Side-chain swaps in a nanobody against an Ig-like domain of MDGA2

The target is an Ig-like domain of rat MAM domain-containing glycosylphosphatidylinositol anchor protein 2 (MDGA2): PSIKLLVDDPIVVNPGEAITLVCVTTGGEPMPSLTWVRSFGTLPEKIVLNGGTLTIPAITSDDAGTYSCIANNNVGNPAKKSTNIIV

The starting nanobody is: QVQLQESGGGLVQAGGSLRLSCTYSGQISSILIIGWFRQAPGKERETVATIFISDGIAQYADAVKGRFTISRDNAKDTVYLEMNSLKPEDTAVYYCASVNRNRRLGVFSNWGQGTQVTVSS

The two are predicted to dock like this:
């Protein structure tokens, strides 16, 4: 599968700002499922995550780091793209 | 620039309904996403719902799924939040905000002034 991120890399924000990480599919059969993971640690506690869209309503310094979108349709290797949040 | 203005807030009894409106103006073709957020005094801001302007695909916080519906009316440059089965814990100032393709992509950079929703028991 193939994917595209609709976010800057890095995403530079001030504490308290709201962000959304958006990942969309650009190819692959069957249509892949999308999710977000955090490279070091777990996803922030108060988020809204629906498939390829992850929203953080008030960013803190603890939320900084690398976030990856993973696309998997169980055909070949999963696709992965990452962005870095800097607070 | 994009300007956002909320309306429709007020006082309602528990179990009641309200519809909030977020009207946007200015460089509205740059808007990718409109989101509704809420914040009660002394609490952290929460995501309520978001919607992609191009296709109307929506996302909801678990606390509001099944009770709230976000929708768009591109002819009126307005996004709505229909709130049903309201509970006292829904009491907050509700804000709409936008992500724009001409700004920090992924950041809600434009905010309305907020509208108060108060749900009494």
């Amino acid at each position: 599968p193939s994917i595209k991120l609709l976010v800057d890399d890095p995403i530079v924000v001030n504490p308290g700002e709201a962000i959304t990480l958006v990942c969309v599919t650009t190819g692959g059969e069957p249509m892949p499922s999308l999710t977000w993971v955090r490279s070091f640690g777990t996803l922030p506690e108060k988020i809204v995550l629906n498939g390829g869209t992850l929203t953080i309503p008030a960013i803190t310094s603890d939320d900084a780091g690398t976030y990856s979108c993973i696309a998997n349709n169980n055909v070949g290797n999963p696709a992965k793209k990452s962005t870095n949040i800097i607070v | 620039q994009v300007q956002l203005q909320e309306s429709g807030g007020g006082l309602v009894q528990a179990g009641g309904s309200l519809r909030l409106s977020c009207t946007y103006s200015g460089q509205i073709s740059s808007i990718l996403i409109i989101g509704w957020f809420r914040q009660a005094p002394g609490k952290e801001r929460e995501t309520v719902a978001t919607i992609f302007i191009s296709d109307g695909i929506a996302q909801y916080a678990d606390a509001v799924k099944g009770r709230f519906t976000i929708s768009r009316d591109n002819a009126k440059d307005t996004v709505y939040l229909e709130m049903n089965s309201l509970k006292p814990e829904d009491t907050a100032v509700y804000y709409c905000a936008s992500v724009n393709r001409n700004r920090r992509l992924g950041v809600f950079s434009n905010w309305g002034q907020g509208t108060q929703v108060t749900v009494s028991s």

The site centers on the target strand running through Ile19, Thr20 and Val22. The nanobody's CDR3 loop forms backbone hydrogen bonds with target Ala18 and Thr20 and reaches a neighboring stretch, Leu6 to Val13, which is mostly hydrophobic but includes the acidic Asp8. Binder framework residues Phe37, Arg45, Thr47 and Trp111 cover an adjoining surface that includes target Ala18, Val48, Thr55 and Pro57, while CDR2 meets target Val22, Asn50 and Thr53.

All structures and binding outcomes here come from computation, and none has been measured. Residues are numbered sequentially along each chain, without an antibody numbering scheme. Every swap is in the binder, and each trial is built on and compared with the best design so far.

The first trial is Ile33Leu in CDR1, where the isoleucine only grazes target Thr20 and Val22. Predicted affinity increases, and the swap is kept. Leu33 rests against Thr20, and binder Phe108 gains contact with target Thr55. Leucine branches one carbon farther from the backbone than isoleucine, which probably brings the same hydrophobic bulk closer to the threonine.

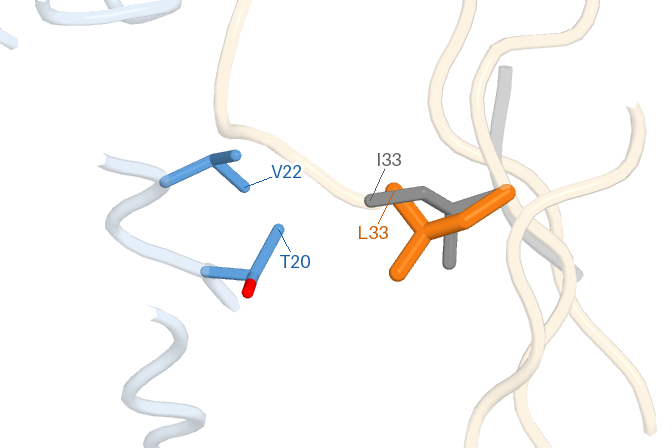
Ile33Leu beside target Thr20 and Val22, with the old side chain gray, the new one orange and the target's residues blue. Each close-up shows one of several predicted models, with close polar atoms joined by dashes; the text follows the consensus of the predictions, so the two can differ.

Next comes Gly106Gln in CDR3. The glycine's backbone is hydrogen-bonded to that of target Thr20. The modelled interface deteriorates, so glycine stays. Gln106 keeps that bond, touches target Val7, Asp8 and Ile11, and hydrogen-bonds to Asp8, but binder Leu105 loses its own backbone bonds to Asp8. The added side chain seems to make its contacts at its neighbor's expense.

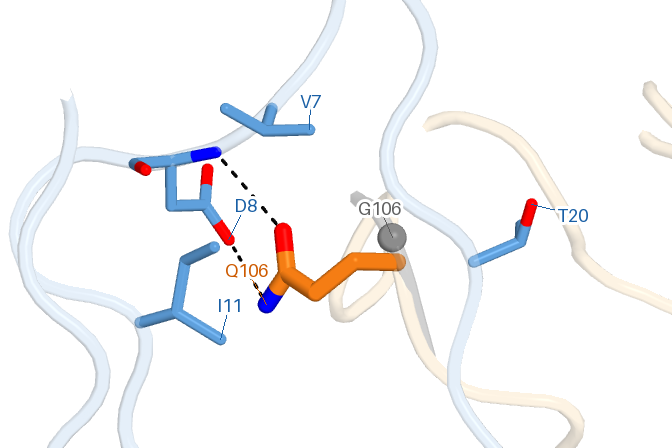
Gly106Gln with target Val7, Asp8, Ile11 and Thr20.

The third trial combines Leu105Arg and Val107Ile in CDR3. Leu105 lies against target Leu6 and Val7 and bonds to Asp8 through its backbone, while Val107 skims target Ile11, Val13 and Glu17 to Ile19. Predicted affinity increases sharply, and both swaps are carried forward. Arg105 retains the leucine's contacts, adding a salt bridge with Asp8 and a hydrogen bond to the Val7 backbone. Ile107 settles against Ile11 and Val13, although binder Arg104 loses a hydrogen bond to the backbone of target Val12. Charge pairing and fuller hydrophobic contact are both plausible causes, and this trial alone cannot separate them.

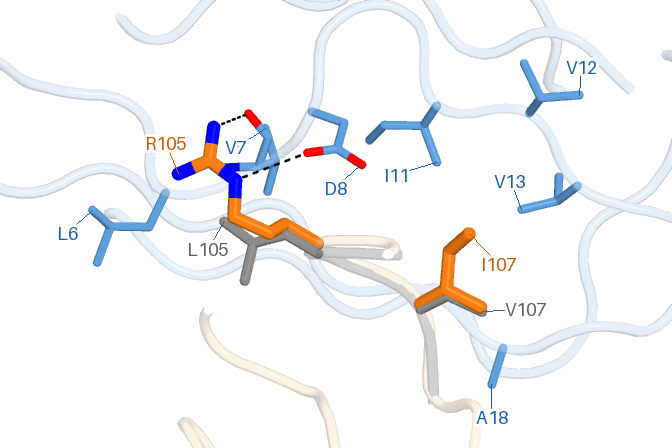
Leu105Arg and Val107Ile with target Leu6, Val7, Asp8, Ile11, Val12, Val13 and Ala18.

Val99Thr is then paired with Arg105Leu. Val99, in CDR3, sits against target Thr20, and Arg105 holds the salt bridge with target Asp8. The result is a large decrease in predicted affinity, and neither swap is kept. The more polar Thr99 hardly reaches Thr20, while Leu105 lacks the salt bridge and the contact with target Leu6. Either swap could be responsible.

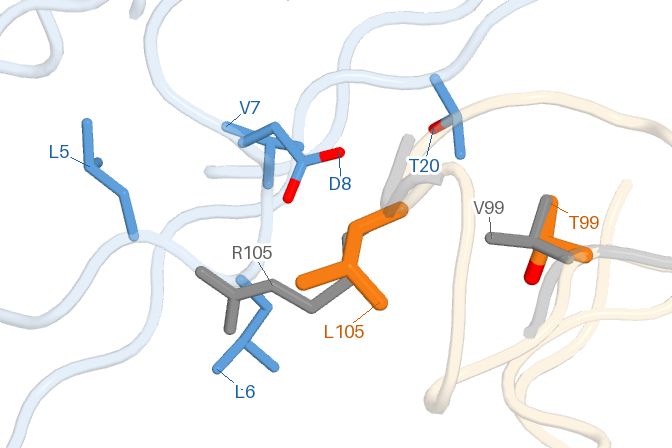
Val99Thr and Arg105Leu with target Leu5 to Asp8 and Thr20.

The fifth trial makes Arg105Leu alone, replacing the side chain that spans target Leu6, Val7 and Asp8. The modelled interface deteriorates markedly, and arginine remains. Leucine still touches Leu6 and Val7, but the salt bridge and some of the hydrogen bonds are gone. Arginine probably suits this spot because its long aliphatic stem covers hydrophobic residues while its positive tip pairs with the aspartate. This swap is enough for a large loss, so the effect of Val99Thr remains unknown.

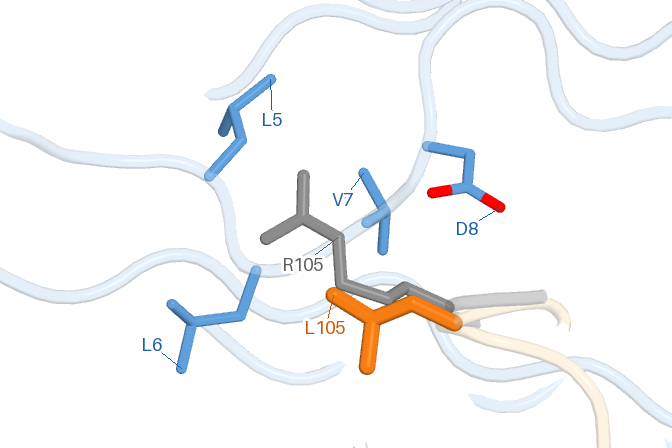
Arg105Leu with target Leu5, Leu6, Val7 and Asp8.

In CDR2, Phe52Asn replaces an aromatic ring that leans on target Val22. Predicted affinity decreases, and the swap is dropped. Asn52 has no lasting contact with the target, though binder Gln59 gains a hydrogen bond to the backbone of target Asn50. A short polar side chain is likely a poor substitute for a ring covering a valine.

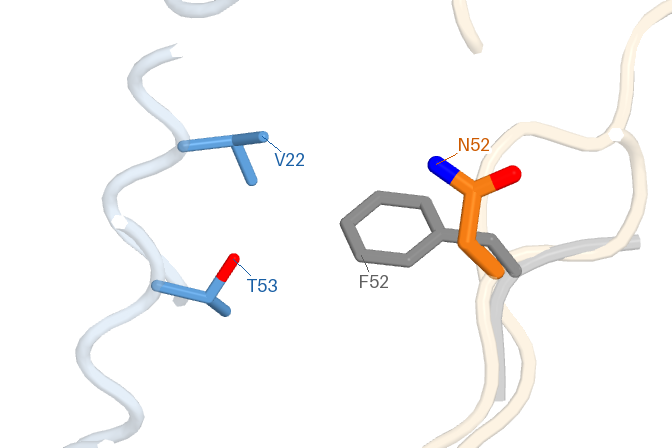
Phe52Asn with target Val22 and Thr53.

Gly106Tyr and Phe108Met come together in CDR3. Gly106 pairs with the backbone of target Thr20, and Phe108 pairs with that of target Ala18 while its ring lies across Ala18, Ile19, Thr20 and Thr55. Predicted affinity decreases steeply, and both swaps are discarded. The variant cannot be placed reliably on the target, leaving no new contacts to interpret. Crowding at 106 or loss of the flat ring at 108 might disturb the backbone pairing.

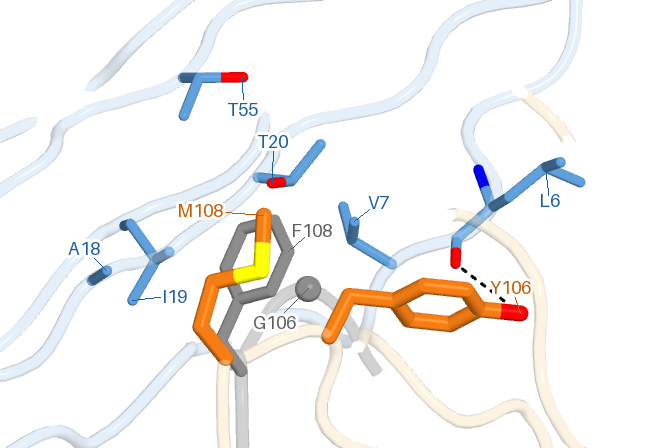
Gly106Tyr and Phe108Met with target Leu6, Val7, Ala18 to Thr20 and Thr55.

Ala58Tyr changes a CDR2 residue that only brushes target Asn50. Predicted affinity is essentially unchanged, and the best design so far keeps its alanine. Tyr58 makes the same faint contact, while binder Phe52 picks up target Thr53. This position appears too peripheral for a larger side chain to matter.

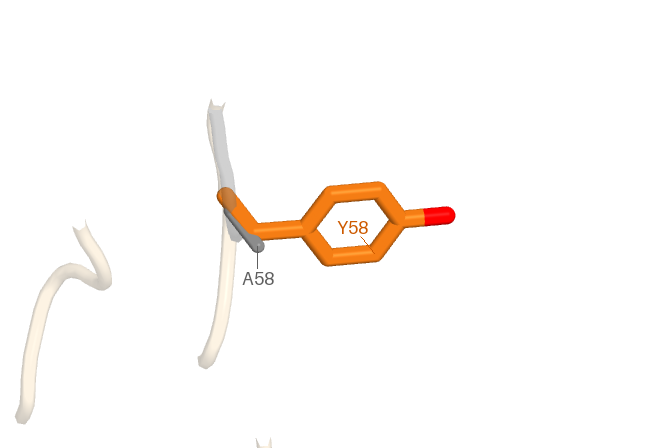
Ala58Tyr, with no target residue close enough to be drawn.

The ninth trial joins Leu32Thr in CDR1 with Phe52Ile. Leu32 lightly touches target Leu6 and Val22, and Phe52 rests on Val22. The modelled interface deteriorates substantially, so neither is retained. Thr32 keeps only a faint contact with Leu6, and Ile52 scarcely reaches Val22. Binder Gln59 again bonds to the backbone of target Asn50. Thinner coverage of Val22 may explain the loss, though it cannot be assigned to either swap.

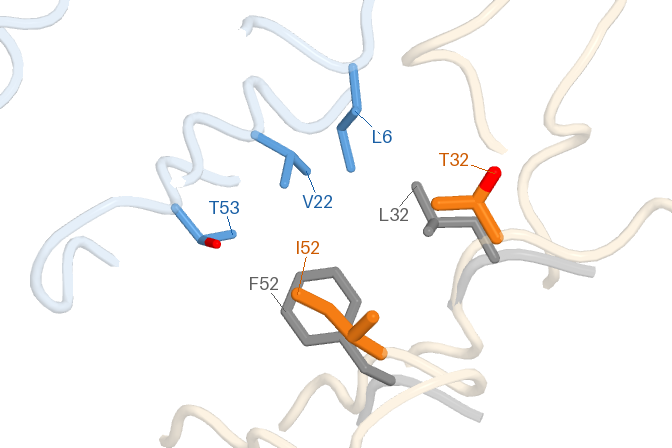
Leu32Thr and Phe52Ile with target Leu6, Val22 and Thr53.

Phe52Trp puts a larger ring in place of the one against target Val22. There is a large decrease in predicted affinity, and phenylalanine stays. Trp52 touches target Leu6 and Val24 as well as Val22, so the contacts do not explain the result. The position may need a particular size and shape more than it needs extra hydrophobic surface.

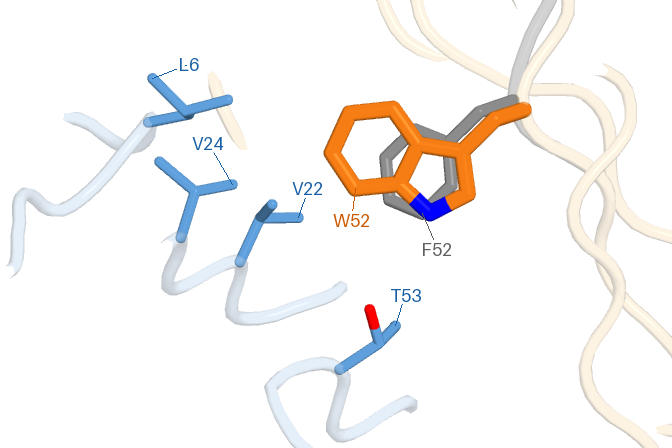
Phe52Trp with target Leu6, Val22, Val24 and Thr53.

With Arg105Ile, a branched hydrophobic residue replaces the arginine that bonds to target Val7 and Asp8 and lies along Leu6. The modelled interface deteriorates sharply, and the swap is set aside. Ile105 only skims those residues and forms neither the salt bridge nor the hydrogen bonds. A new bond from the binder's Ala58 backbone to target Asn50 does not compensate. As with leucine, the likely shortfall is in charge and reach.

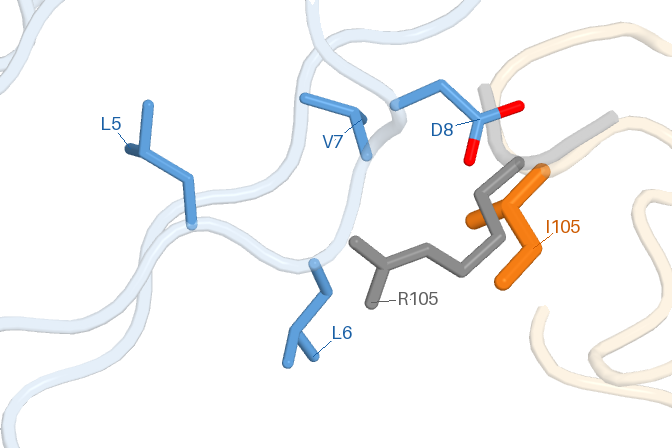
Arg105Ile with target Leu5, Leu6, Val7 and Asp8.

The twelfth trial makes Ile107Met and Phe108Leu. Ile107 contacts target Ile11 and Val13, while Phe108 covers target Ala18 to Thr20 and Thr55. Predicted affinity decreases greatly, and the pair is dropped. No dependable bound arrangement emerges. Both replacements are hydrophobic, which suggests that shape matters in this segment, at one position or both.

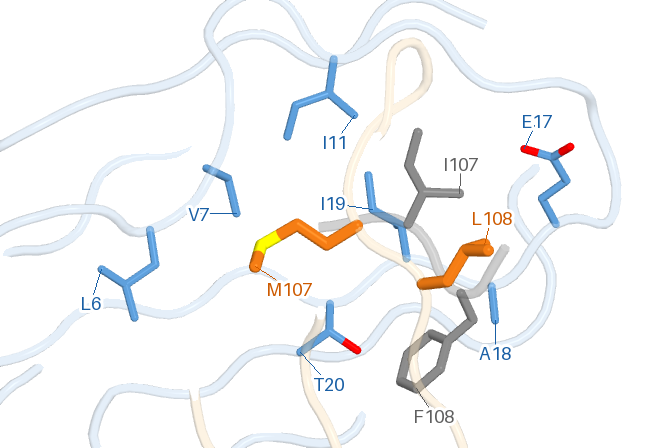
Ile107Met and Phe108Leu with target Leu6, Val7, Ile11 and Glu17 to Thr20.

Arg104Asn and Gly106Trp follow. Arg104 forms a salt bridge with target Glu17, and Gly106 bonds to the backbone of target Thr20. The modelled interface deteriorates heavily, and neither swap is adopted. Asn104 gives up Glu17 and instead touches target Leu6, Val7 and Asp8. Trp106 keeps the backbone bond, contacts target Leu6, Val7, Thr20 and Val22, and hydrogen-bonds to the Leu6 backbone. Binder Ile107 gains target Glu17 and Ile19, but Arg105 loses its hold on Leu6 and Val7. The loop seems to rearrange, and both the lost charge pair and the added bulk may contribute.

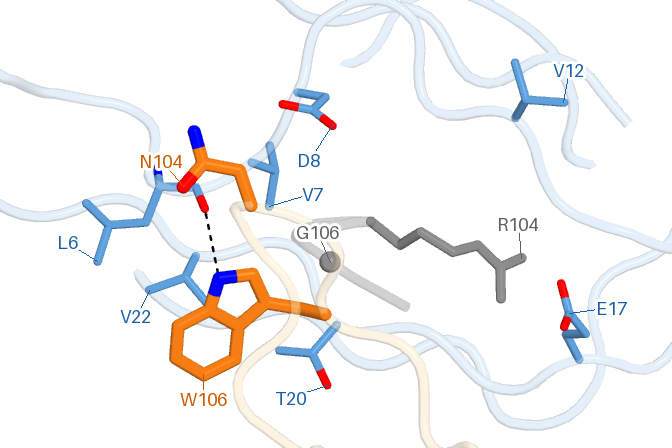
Arg104Asn and Gly106Trp with target Leu6 to Asp8, Val12, Glu17, Thr20 and Val22.

Gly106Asp places an acidic side chain on the residue paired with the backbone of target Thr20. Predicted affinity decreases by a wide margin, so glycine is retained. The modelling finds no trustworthy placement for this variant. Repulsion from target Asp8 or Glu17 is possible, but neutral glutamine also did worse, so the broader explanation may be that the loop needs glycine's small size or backbone freedom.

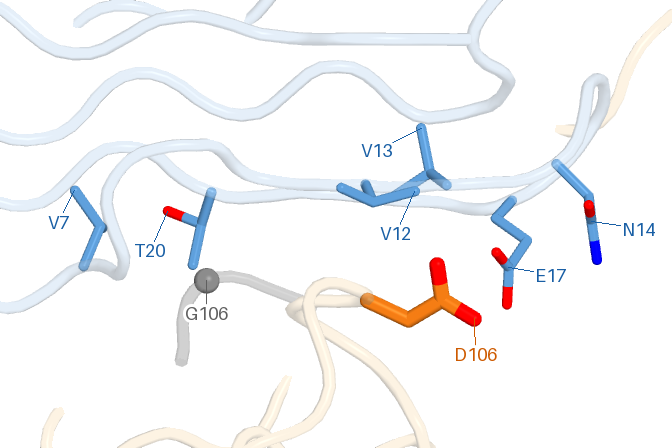
Gly106Asp laid onto the earlier design's pose, with target Val7, Val12 to Asn14, Glu17 and Thr20.

The fifteenth trial pairs Arg104Lys with Ile107Trp. Arg104 has its salt bridge to target Glu17, and Ile107 sits against target Ile11 and Val13. A large decrease in predicted affinity follows, and both are discarded. How the variant would sit on the target is uncertain. Lysine preserves the charge, so tryptophan's bulk is a reasonable suspect, but neither swap is tested alone.

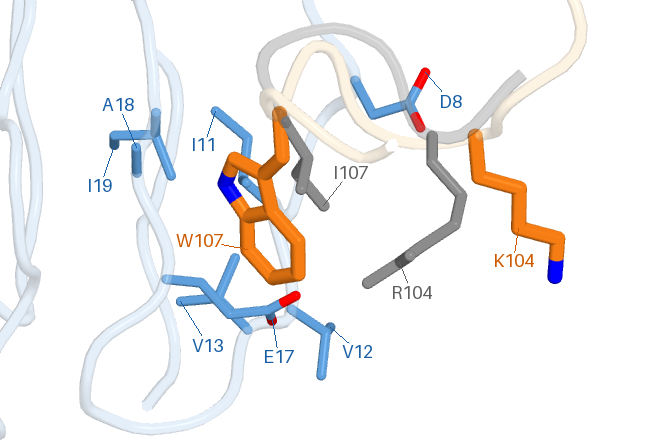
Arg104Lys and Ile107Trp laid onto the earlier design's pose, with target Asp8, Ile11 to Val13 and Glu17 to Ile19.

Ile107Val trims a carbon from the side chain touching target Ile11 and Val13. Predicted affinity holds about steady, and isoleucine stays in the best design so far. Val107 keeps Val13 but loses Ile11, while binder Arg104 regains its hydrogen bond to the backbone of target Val12. These changes may offset each other. Together with Arg105Leu alone, this points to Arg105 as the main source of the third trial's gain.

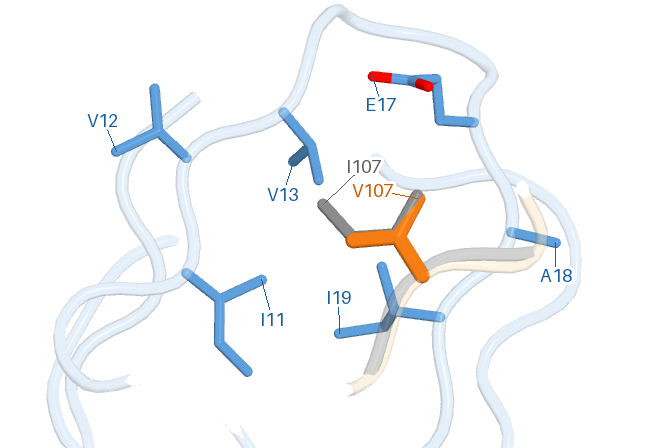
Ile107Val with target Ile11 to Val13 and Glu17 to Ile19.

Phe52Leu is combined with Arg105Leu, changing the ring on target Val22 and the charged partner of target Asp8. The modelled interface deteriorates greatly, and neither is kept. Leu52 makes only glancing contact with Val22. Leu105 holds its backbone bonds to Asp8 but has no salt bridge, and binder Arg104 bonds to the backbone of target Val12. Since Arg105Leu alone causes a large loss, the share of Phe52Leu is unclear.

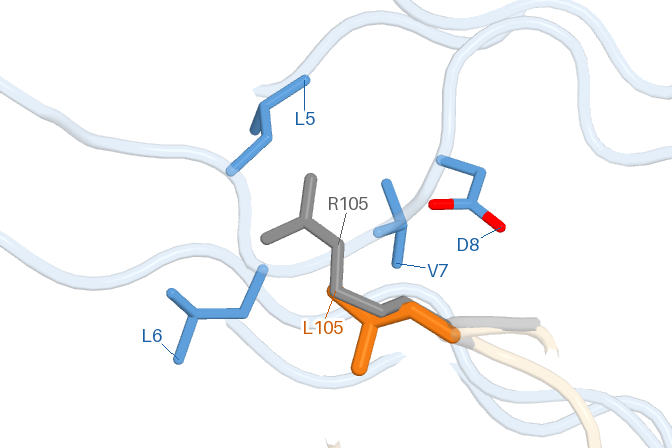
Arg105Leu with target Leu5 to Asp8.

The best design overall comes from the third trial and carries Ile33Leu, Leu105Arg and Val107Ile. Its interface is modelled with confidence, and its predicted affinity is far higher than that of the starting nanobody.

Its sequence is: QVQLQESGGGLVQAGGSLRLSCTYSGQISSILLIGWFRQAPGKERETVATIFISDGIAQYADAVKGRFTISRDNAKDTVYLEMNSLKPEDTAVYYCASVNRNRRRGIFSNWGQGTQVTVSS

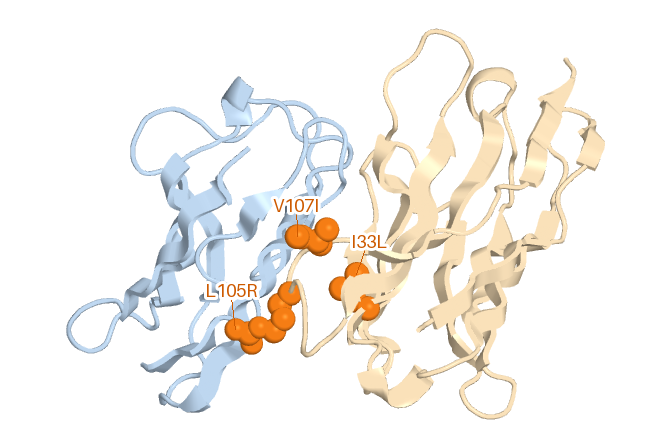
The whole final complex, with the target pale blue, the binder pale orange and the side chains that differ from the start as orange spheres.

Against this target, the predictions favor a CDR3 that pairs its backbone with target Ala18 and Thr20 and brings positive charge to the acidic residues nearby. The clearest preference is for arginine at binder position 105, covering target Leu6 and Val7 while pairing with Asp8. Position 106 does best as glycine, and 107 accepts either isoleucine or valine against target Val13. Arg104, facing target Glu17, and Phe108, across Ala18 to Thr20, look worth keeping, although they were changed only alongside other swaps.

Outside CDR3, the predictions favor leucine at binder position 33, near target Thr20, and phenylalanine at 52, against target Val22, while alanine and tyrosine serve about equally at 58. The framework contacts persist in the final design but were never varied. They disfavor a purely hydrophobic residue at 105, an added side chain at 106, and a small polar residue or a larger ring at 52. Extra contacts alone are a poor guide here, especially when they cost a neighboring residue its hydrogen bonds.